# Side-chain swaps in a nanobody against a cellobiose-specific IIB component

A glycine, with no side chain to cover its backbone, lay among methionines, a tyrosine and an arginine at a largely helical site on the cellobiose-specific IIB component of the phosphotransferase system (PTS).

Target sequence: MIKIMLACSAGMSTSLLVTKMEDAAKENGIEAKIWAISEVNLKNEIENCDVLLLGPQVRYVLGKATEMAKPYNIPVEVINMMDYGRCNGKAVLDRAVELNSSK

Starting nanobody (VHH): EVQLVESGGGLVQPGRSLTLSCAASGFTSSTIGIGWYRQAPGKQRELVALIIDEQTDYADSVKGRFTISRDNAKNSIYLQMNSLRPEDTALYYCAKLDYIKTGGGIALEEYWGQGTQVTVSS

In silico complex, binder last:
């Protein structure tokens, strides 16, 4: 089971993008746990995931998040803007799976 | 209340340029992004350009030809369209993308204007 955490602004627990990613995981037989947090909770949550994806609006934390993730061997990447704007759950999921596989 | 008014469309020859404008009222600093979409006859509406904060991105079909920009003082966004091709013929819409807070999740909300027609033809 791959654990995929999204970090966004403003304390988010549910999102359409997460729902679309979950739908894509079911359709493709991928066992995944997918959830979103506020970026202010990164330190407390980062060790709980296999892959960390950042929303485009919190790109400014990429450097800090990458440093936090190093001890845990967690890849960190900002979500592609067009995939985010299209709410393309399959594309975002596929990228997360690829990142996890390339550890 | 969000209101979006697109303008600047028209009939142009291939290779020419147009600038589309979108006057947006009700835009706030909580709006995560603004985008341009287009819908050609018989096709699904597609996102062609997106601006989130000061970051921009484009669909592959328009990269290098289209540029999105925003003038916060005028509450307006623009789409500069260069090197227009017949396949760019479509009804163009601007849309506002907002967070919907439902307990801290990401949700996208789209507000649409009536659109502005761009026709690229000899």
């Amino acid at each position: 089971m791959i654990k995929i955490m999204l970090a966004c602004s403003a304390g988010m627990s549910t999102s359409l993008l997460v729902t679309k990613m979950e739908d894509a995981a079911k359709e493709n037989g991928i066992e995944a746990k997918i959830w979103a947090i506020s970026e202010v909770n990164l330190k407390n949550e980062i060790e709980n995931c296999d892959v960390l994806l950042l929303g485009p609006q919190v790109r400014y934390v990429l450097g800090k998040a990458t440093e936090m993730a190093k001890p845990y061997n967690i890849p960190v990447e900002v979500i592609n803007m067009m995939d985010y704007g299209r709410c393309n759950g399959k594309a975002v999921l596929d990228r997360a799976v690829e990142l996890n596989s390339s550890k | 209340e969000v209101q979006l008014v697109e303008s600047g469309g028209g009939l142009v020859q291939p290779g020419r340029s147009l600038t589309l404008s979108c006057a947006a009222s009700g835009f706030t600093s909580s709006t995560i992004g603004i985008g341009w979409y287009r819908q050609a006859p018989g096709k699904q509406r597609e996102l062609v350009a997106l601006i989130i904060d000061e970051q921009t991105d484009y669909a592959d079909s328009v990269k290098g030809r289209f540029t999105i920009s925003r003038d916060n003082a005028k509450n307006s966004i623009y789409l500069q369209m260069n090197s227009l091709r017949p396949e760019d013929t479509a009804l163009y819409y601007c849309a506002k993308l907002d967070y919907i807070k439902t307990g801290g999740g990401i949700a996208l909300e789209e507000y649409w204007g009536q659109g502005t027609q761009v026709t690229v033809s000899s």

All structures and shifts in binding were computed, and none was checked by experiment. Each variant was made from and compared with the reference, the best design up to that point. Numbering is sequential along each chain, and residues are the nanobody's unless assigned to the target.

Initially, CDR1 touched target Y84, beside that glycine, G85. CDR2 covered the area around target M81, and CDR3 reached target M12.

## 1. A59→V/Y99→Q/G104→N

Predicted affinity was lower with A59→V/Y99→Q/G104→N. In CDR3, Y99 had rested on target M12, while A59 and G104 only grazed the surface. Replacing a ring with a polar amide beside methionine may have been costly, but the variant had no reliable pose to inspect.

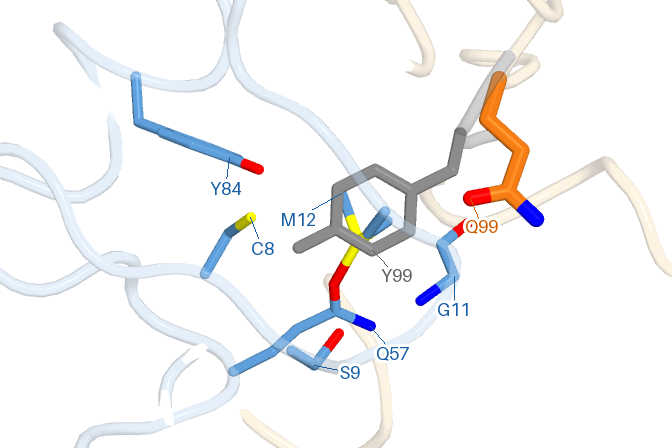
Y99→Q near target M12, Q57 and Y84, with the old side chain gray, the new one orange and target residues blue. In every panel, a dashed line is a polar contact in that particular model; the text follows the consensus of the predictions, so the two can differ.

## 2. I52→M

The calculation disfavored I52→M. This CDR2 isoleucine had fitted against target P56, Q57, M81 and Y84. Methionine is also nonpolar but more flexible, and perhaps held this patch less well in the starting background. Its placement was uncertain.

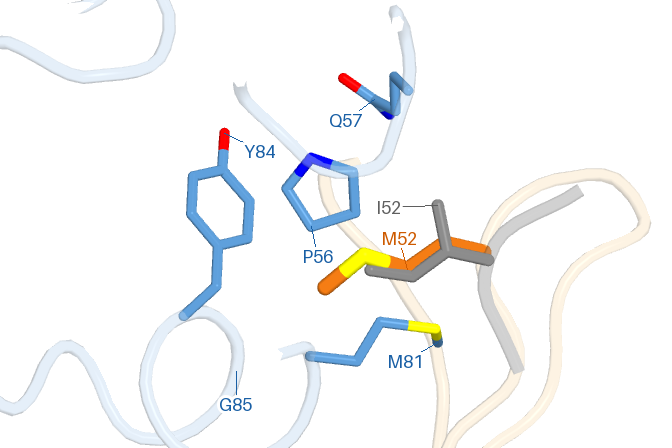
I52→M beside target P56, Q57, M81 and Y84.

## 3. I32→Y/Y99→L/I106→Y

I32→Y/Y99→L/I106→Y was strongly disfavored by the calculation. I32 in CDR1 had met target Y84, while Y99 and I106 shared target M12. No dependable complex emerged, possibly because the new rings needed more room than the isoleucines they replaced.

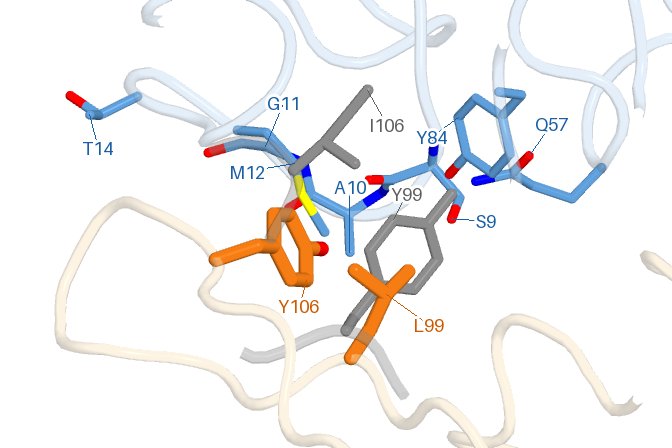
I106→Y and Y99→L near target M12, T14 and Y84.

## 4. D57→F

With D57→F, predicted affinity was much lower. The CDR2 aspartate had lain against target M81 and M82. Although methionines often pair well with aromatic rings, the variant could not be placed reliably, suggesting that the position lacked room or that aspartate supported the loop's shape.

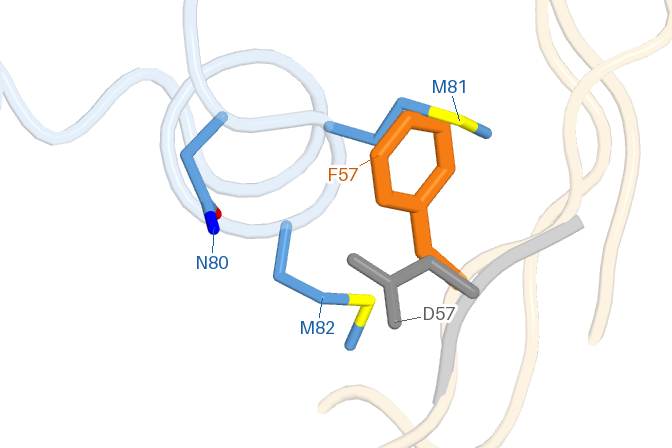
D57→F beside target N80, M81 and M82.

## 5. D57→T/Y99→E/L108→M

The swaps D57→T/Y99→E/L108→M lowered predicted affinity. D57 had contacted target M81 and M82, Y99 target M12, and L108 target G85 and C87. A charge beside target M12 was a plausible liability, though the swaps were not separated and the binding mode was unresolved.

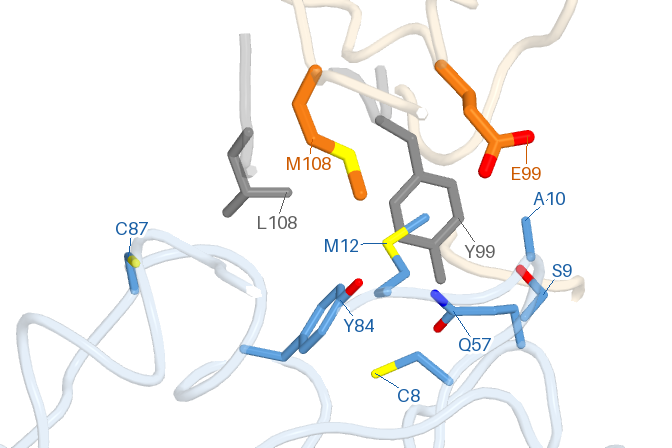
L108→M and Y99→E with target M12, Y84 and C87.

## 6. L50→F

L50→F was disfavored by the calculation. The CDR2 leucine had leaned on target M81. No trustworthy pose was obtained with phenylalanine, whose broad, rigid ring may have fitted poorly despite being nonpolar.

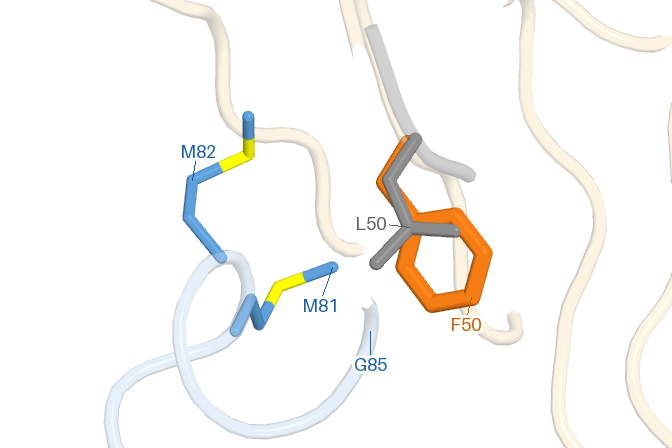
L50→F near target M81, M82 and G85.

## 7. Y99→M

On its own, Y99→M gave lower predicted affinity. It removed the ring that had covered target M12 and left the complex poorly defined. Nonpolar character alone was apparently insufficient here.

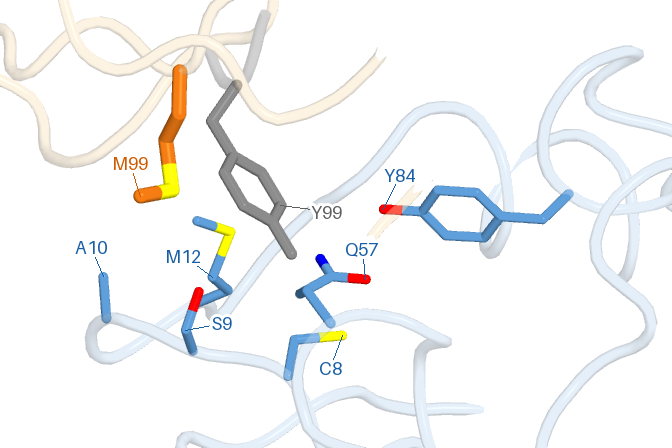
Y99→M near target M12, Q57 and Y84.

## 8. I52→Y/G104→W/G105→L

Predicted affinity fell sharply with I52→Y/G104→W/G105→L. I52 was already closely surrounded, and the two CDR3 glycines had skimmed target M12, T14 and S15. Added bulk could have crowded the interface or restricted the loop, but no credible pose distinguished these possibilities.

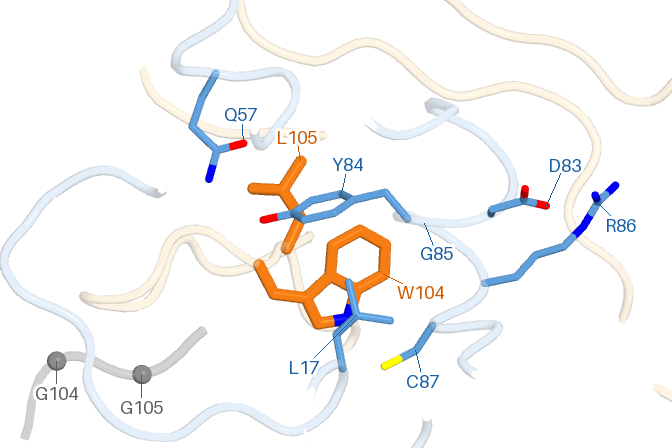
G104→W and G105→L with target L17, Y84, G85 and R86.

## 9. Y99→I/I106→L

The calculation favored Y99→I/I106→L, which became the reference. The nanobody shifted, and both residues kept hold of target M12 while reaching target L16. I99 also met target S13, whereas position 106 lost its backbone hydrogen bond to target S15. Elsewhere, I32 and L97 gained target G85, and I52 left target P56.

Branched aliphatic side chains appeared to suit the nonpolar face formed by target M12 and L16, although neither swap was tested alone.

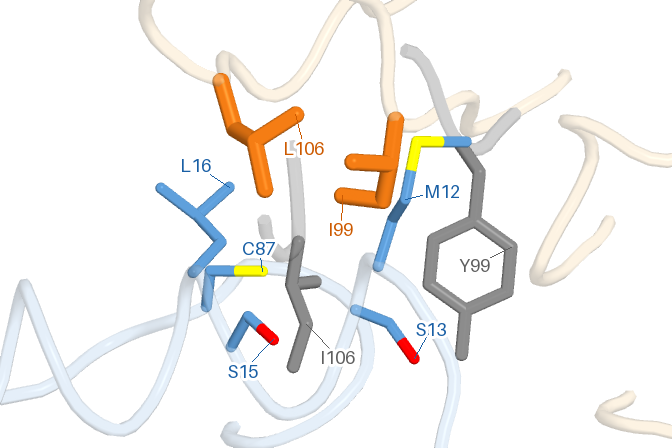
Y99→I/I106→L with target M12, S13, S15 and L16.

## 10. I32→L/L97→Y

I32→L/L97→Y had lower predicted affinity than the new reference. L32 added target Y84, position 97 in CDR3 moved from target G85 to R86, and E110 formed a salt bridge with that arginine. However, L47 lost target R86, L50 lost target M82, and Q55 lost its hydrogen bond to the backbone of target P56. These losses may have outweighed the gains.

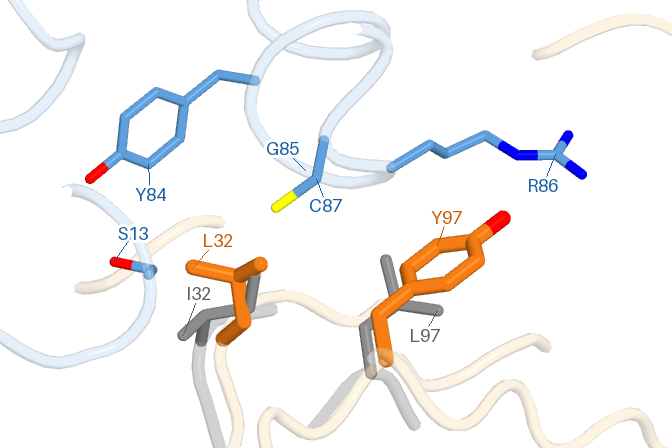
I32→L/L97→Y near target Y84, G85 and R86.

## 11. I32→L/I52→M

Predicted affinity was essentially unchanged by I32→L/I52→M, and the pair was not kept. Position 32 exchanged target S13 for Y84, and position 52 exchanged target Q57 for P56. Contacts elsewhere were also both gained and lost, consistent with an even trade.

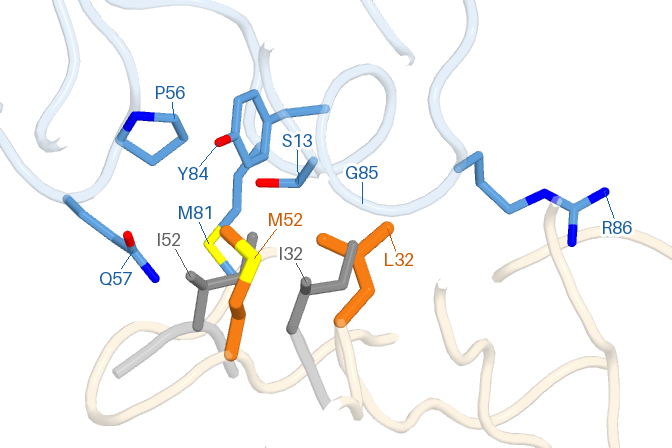
I32→L/I52→M with target S13, P56, M81 and Y84.

## 12. L97→Y

Alone, L97→Y was heavily disfavored by the calculation. Leucine had sat against target G85, and tyrosine yielded no convincing complex. The ring may have been too large so near the target backbone, a problem that the accompanying I32→L apparently eased in variant 10.

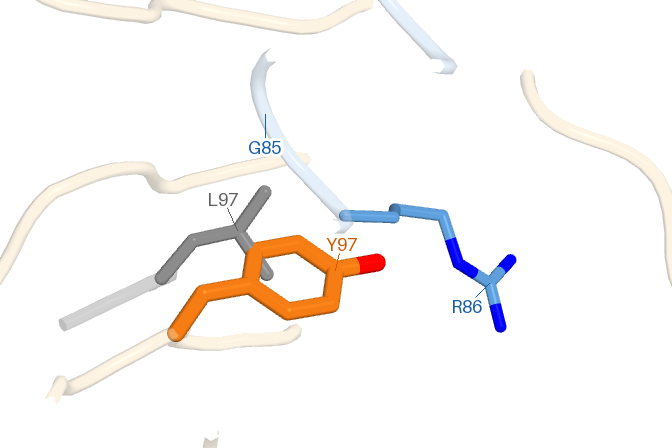
L97→Y beside target G85 and R86.

## 13. G33→S/I52→M/Q55→L

Predicted affinity was higher with G33→S/I52→M/Q55→L, and all three swaps were carried forward. In CDR1, G33 had made no consistent contact, whereas serine touched target G85 and hydrogen-bonded to its backbone. A small hydroxyl side chain is well suited to the backbone a glycine leaves accessible.

In CDR2, M52 added target P56. L55 gave up glutamine's hydrogen bonds to target P56 and R59, lying instead against target P56, Q57 and M81. Since I52→M had been disfavored alone and neutral alongside I32→L, the gain probably depended on its partners, whose contributions were not separated.

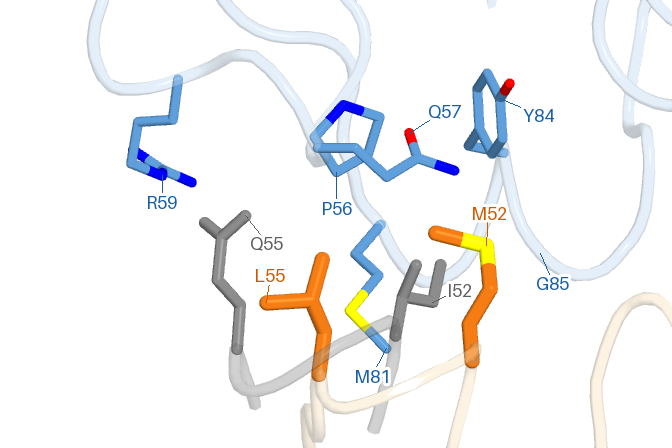
I52→M and Q55→L with target P56, Q57, R59 and M81.

## 14. L50→E/Y58→Q

The calculation strongly disfavored L50→E/Y58→Q. L50 had nestled among target M81, M82 and G85, while Y58 only brushed target M82. Burying a carboxylate among methionines seemed the likelier cause, although the new geometry was uncertain.

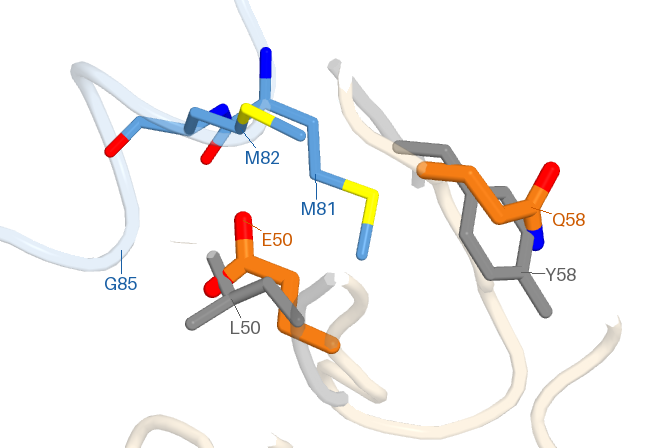
L50→E/Y58→Q near target M81, M82 and G85.

## 15. L55→I/Y58→D/A107→P

Much lower predicted affinity followed L55→I/Y58→D/A107→P. I55 retained target M81 but lost target P56 and Q57, D58 stayed peripheral, and P107 made no lasting contact. The nanobody moved, and the hydrogen bond from S33 to target G85 disappeared, although K101 formed one to the same residue. Altered branching, added charge or a stiffer CDR3 could each have caused the displacement.

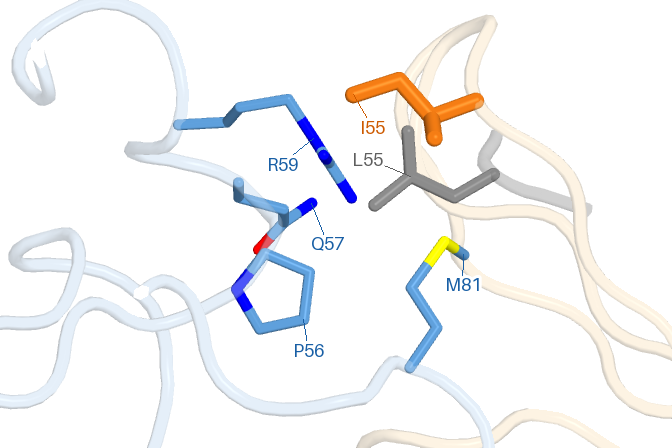
L55→I beside target P56, Q57, R59 and M81.

## 16. A107→G

The calculation was indifferent to A107→G, so the reference stood. Both residues only grazed target L16. A new salt bridge between E110 and target R86 may have offset the withdrawal of I99 and L106 from target L16.

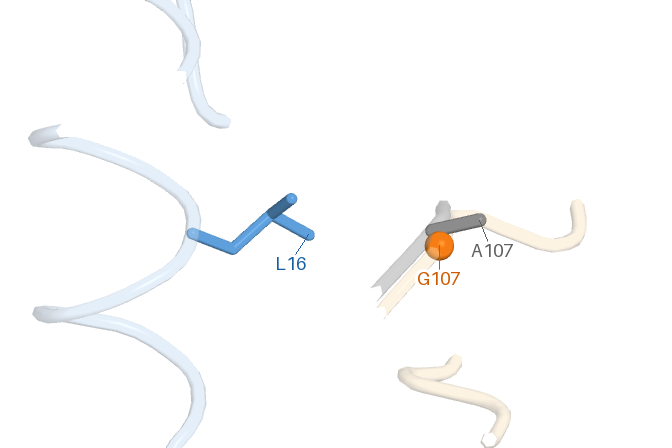
A107→G near target L16.

## 17. L97→G/I99→V/A107→T

For L97→G/I99→V/A107→T, predicted affinity was lower. V99 still covered target M12 and L16, and T107 remained marginal, but G97 lost leucine's contact with target R86. S33 and L50 also ceased to pack against target G85. A gap left by the leucine was one plausible explanation.

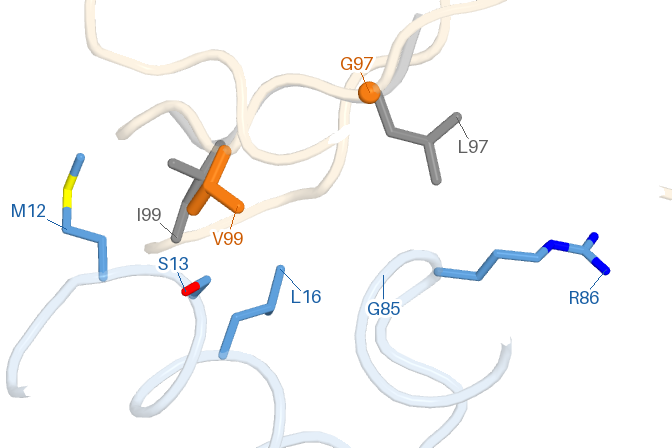
I99→V and L97→G with target M12, L16, G85 and R86.

## 18. I32→L

The single swap I32→L was favored by the calculation and entered the reference. Leucine kept target G85 and lost target S13, so the contacts did not explain the gain. Variants 10 and 11 had included this swap without improving, suggesting that its value depended on the surrounding residues.

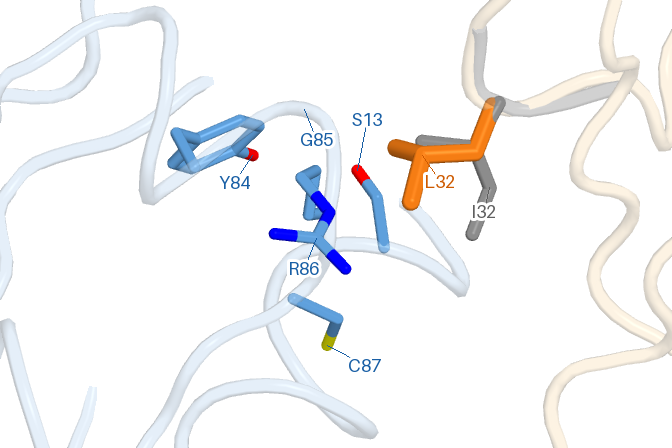
I32→L near target S13, Y84 and G85.

## 19. S30→R/A107→V

S30→R/A107→V left predicted affinity about the same and was not retained. R30 in CDR1 just reached target M12, where serine had made no regular contact, and V107, like alanine, skimmed target L16. Both positions seemed too peripheral to matter much.

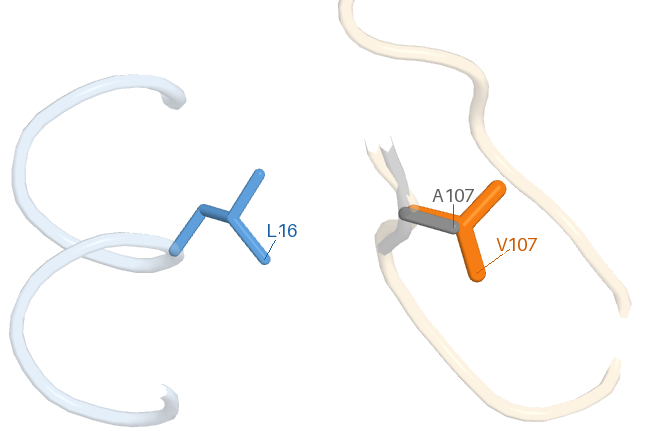
A107→V near target L16.

## The resulting design and the target's preferences

Variant 18 was the best design overall, carrying I32→L/G33→S/I52→M/Q55→L/Y99→I/I106→L. Its predicted affinity was much higher than that of the starting nanobody, and its interface was modelled with confidence.

Final sequence: EVQLVESGGGLVQPGRSLTLSCAASGFTSSTLSIGWYRQAPGKQRELVALIMDELTDYADSVKGRFTISRDNAKNSIYLQMNSLRPEDTALYYCAKLDIIKTGGGLALEEYWGQGTQVTVSS

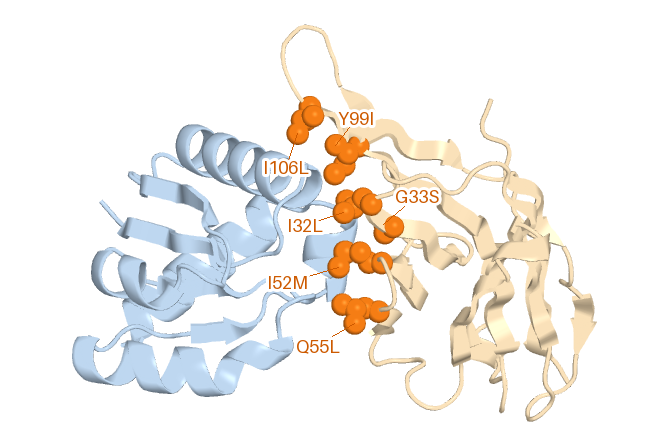
The whole final complex, with the target pale blue, the nanobody pale orange and side chains that differ from the start as orange spheres.

The predictions favored a mostly aliphatic surface around one small hydrogen-bonding residue. At the center, S33 bonded to the backbone of target G85 with L32 alongside, while L97 and framework Y37 and L47 lay against target R86. In CDR2, nonpolar L50, M52 and L55 together covered target P56, Q57, M81, M82 and Y84, with the small D57 beside the methionines. In CDR3, branched I99, L106 and L108 covered the patch formed by target M12 and L16.

The calculation disfavored aromatic rings at nanobody positions 50, 57 and 97, and methionine at 99. Evidence from combined swaps also argued against charge at 50 or 99, glycine at 97, and bulk at 104 and 105. The edge positions 30 and 107 offered no predicted gain. Overall, the predictions favored medium-sized nonpolar side chains matched in shape to their neighbors over added bulk or buried charge.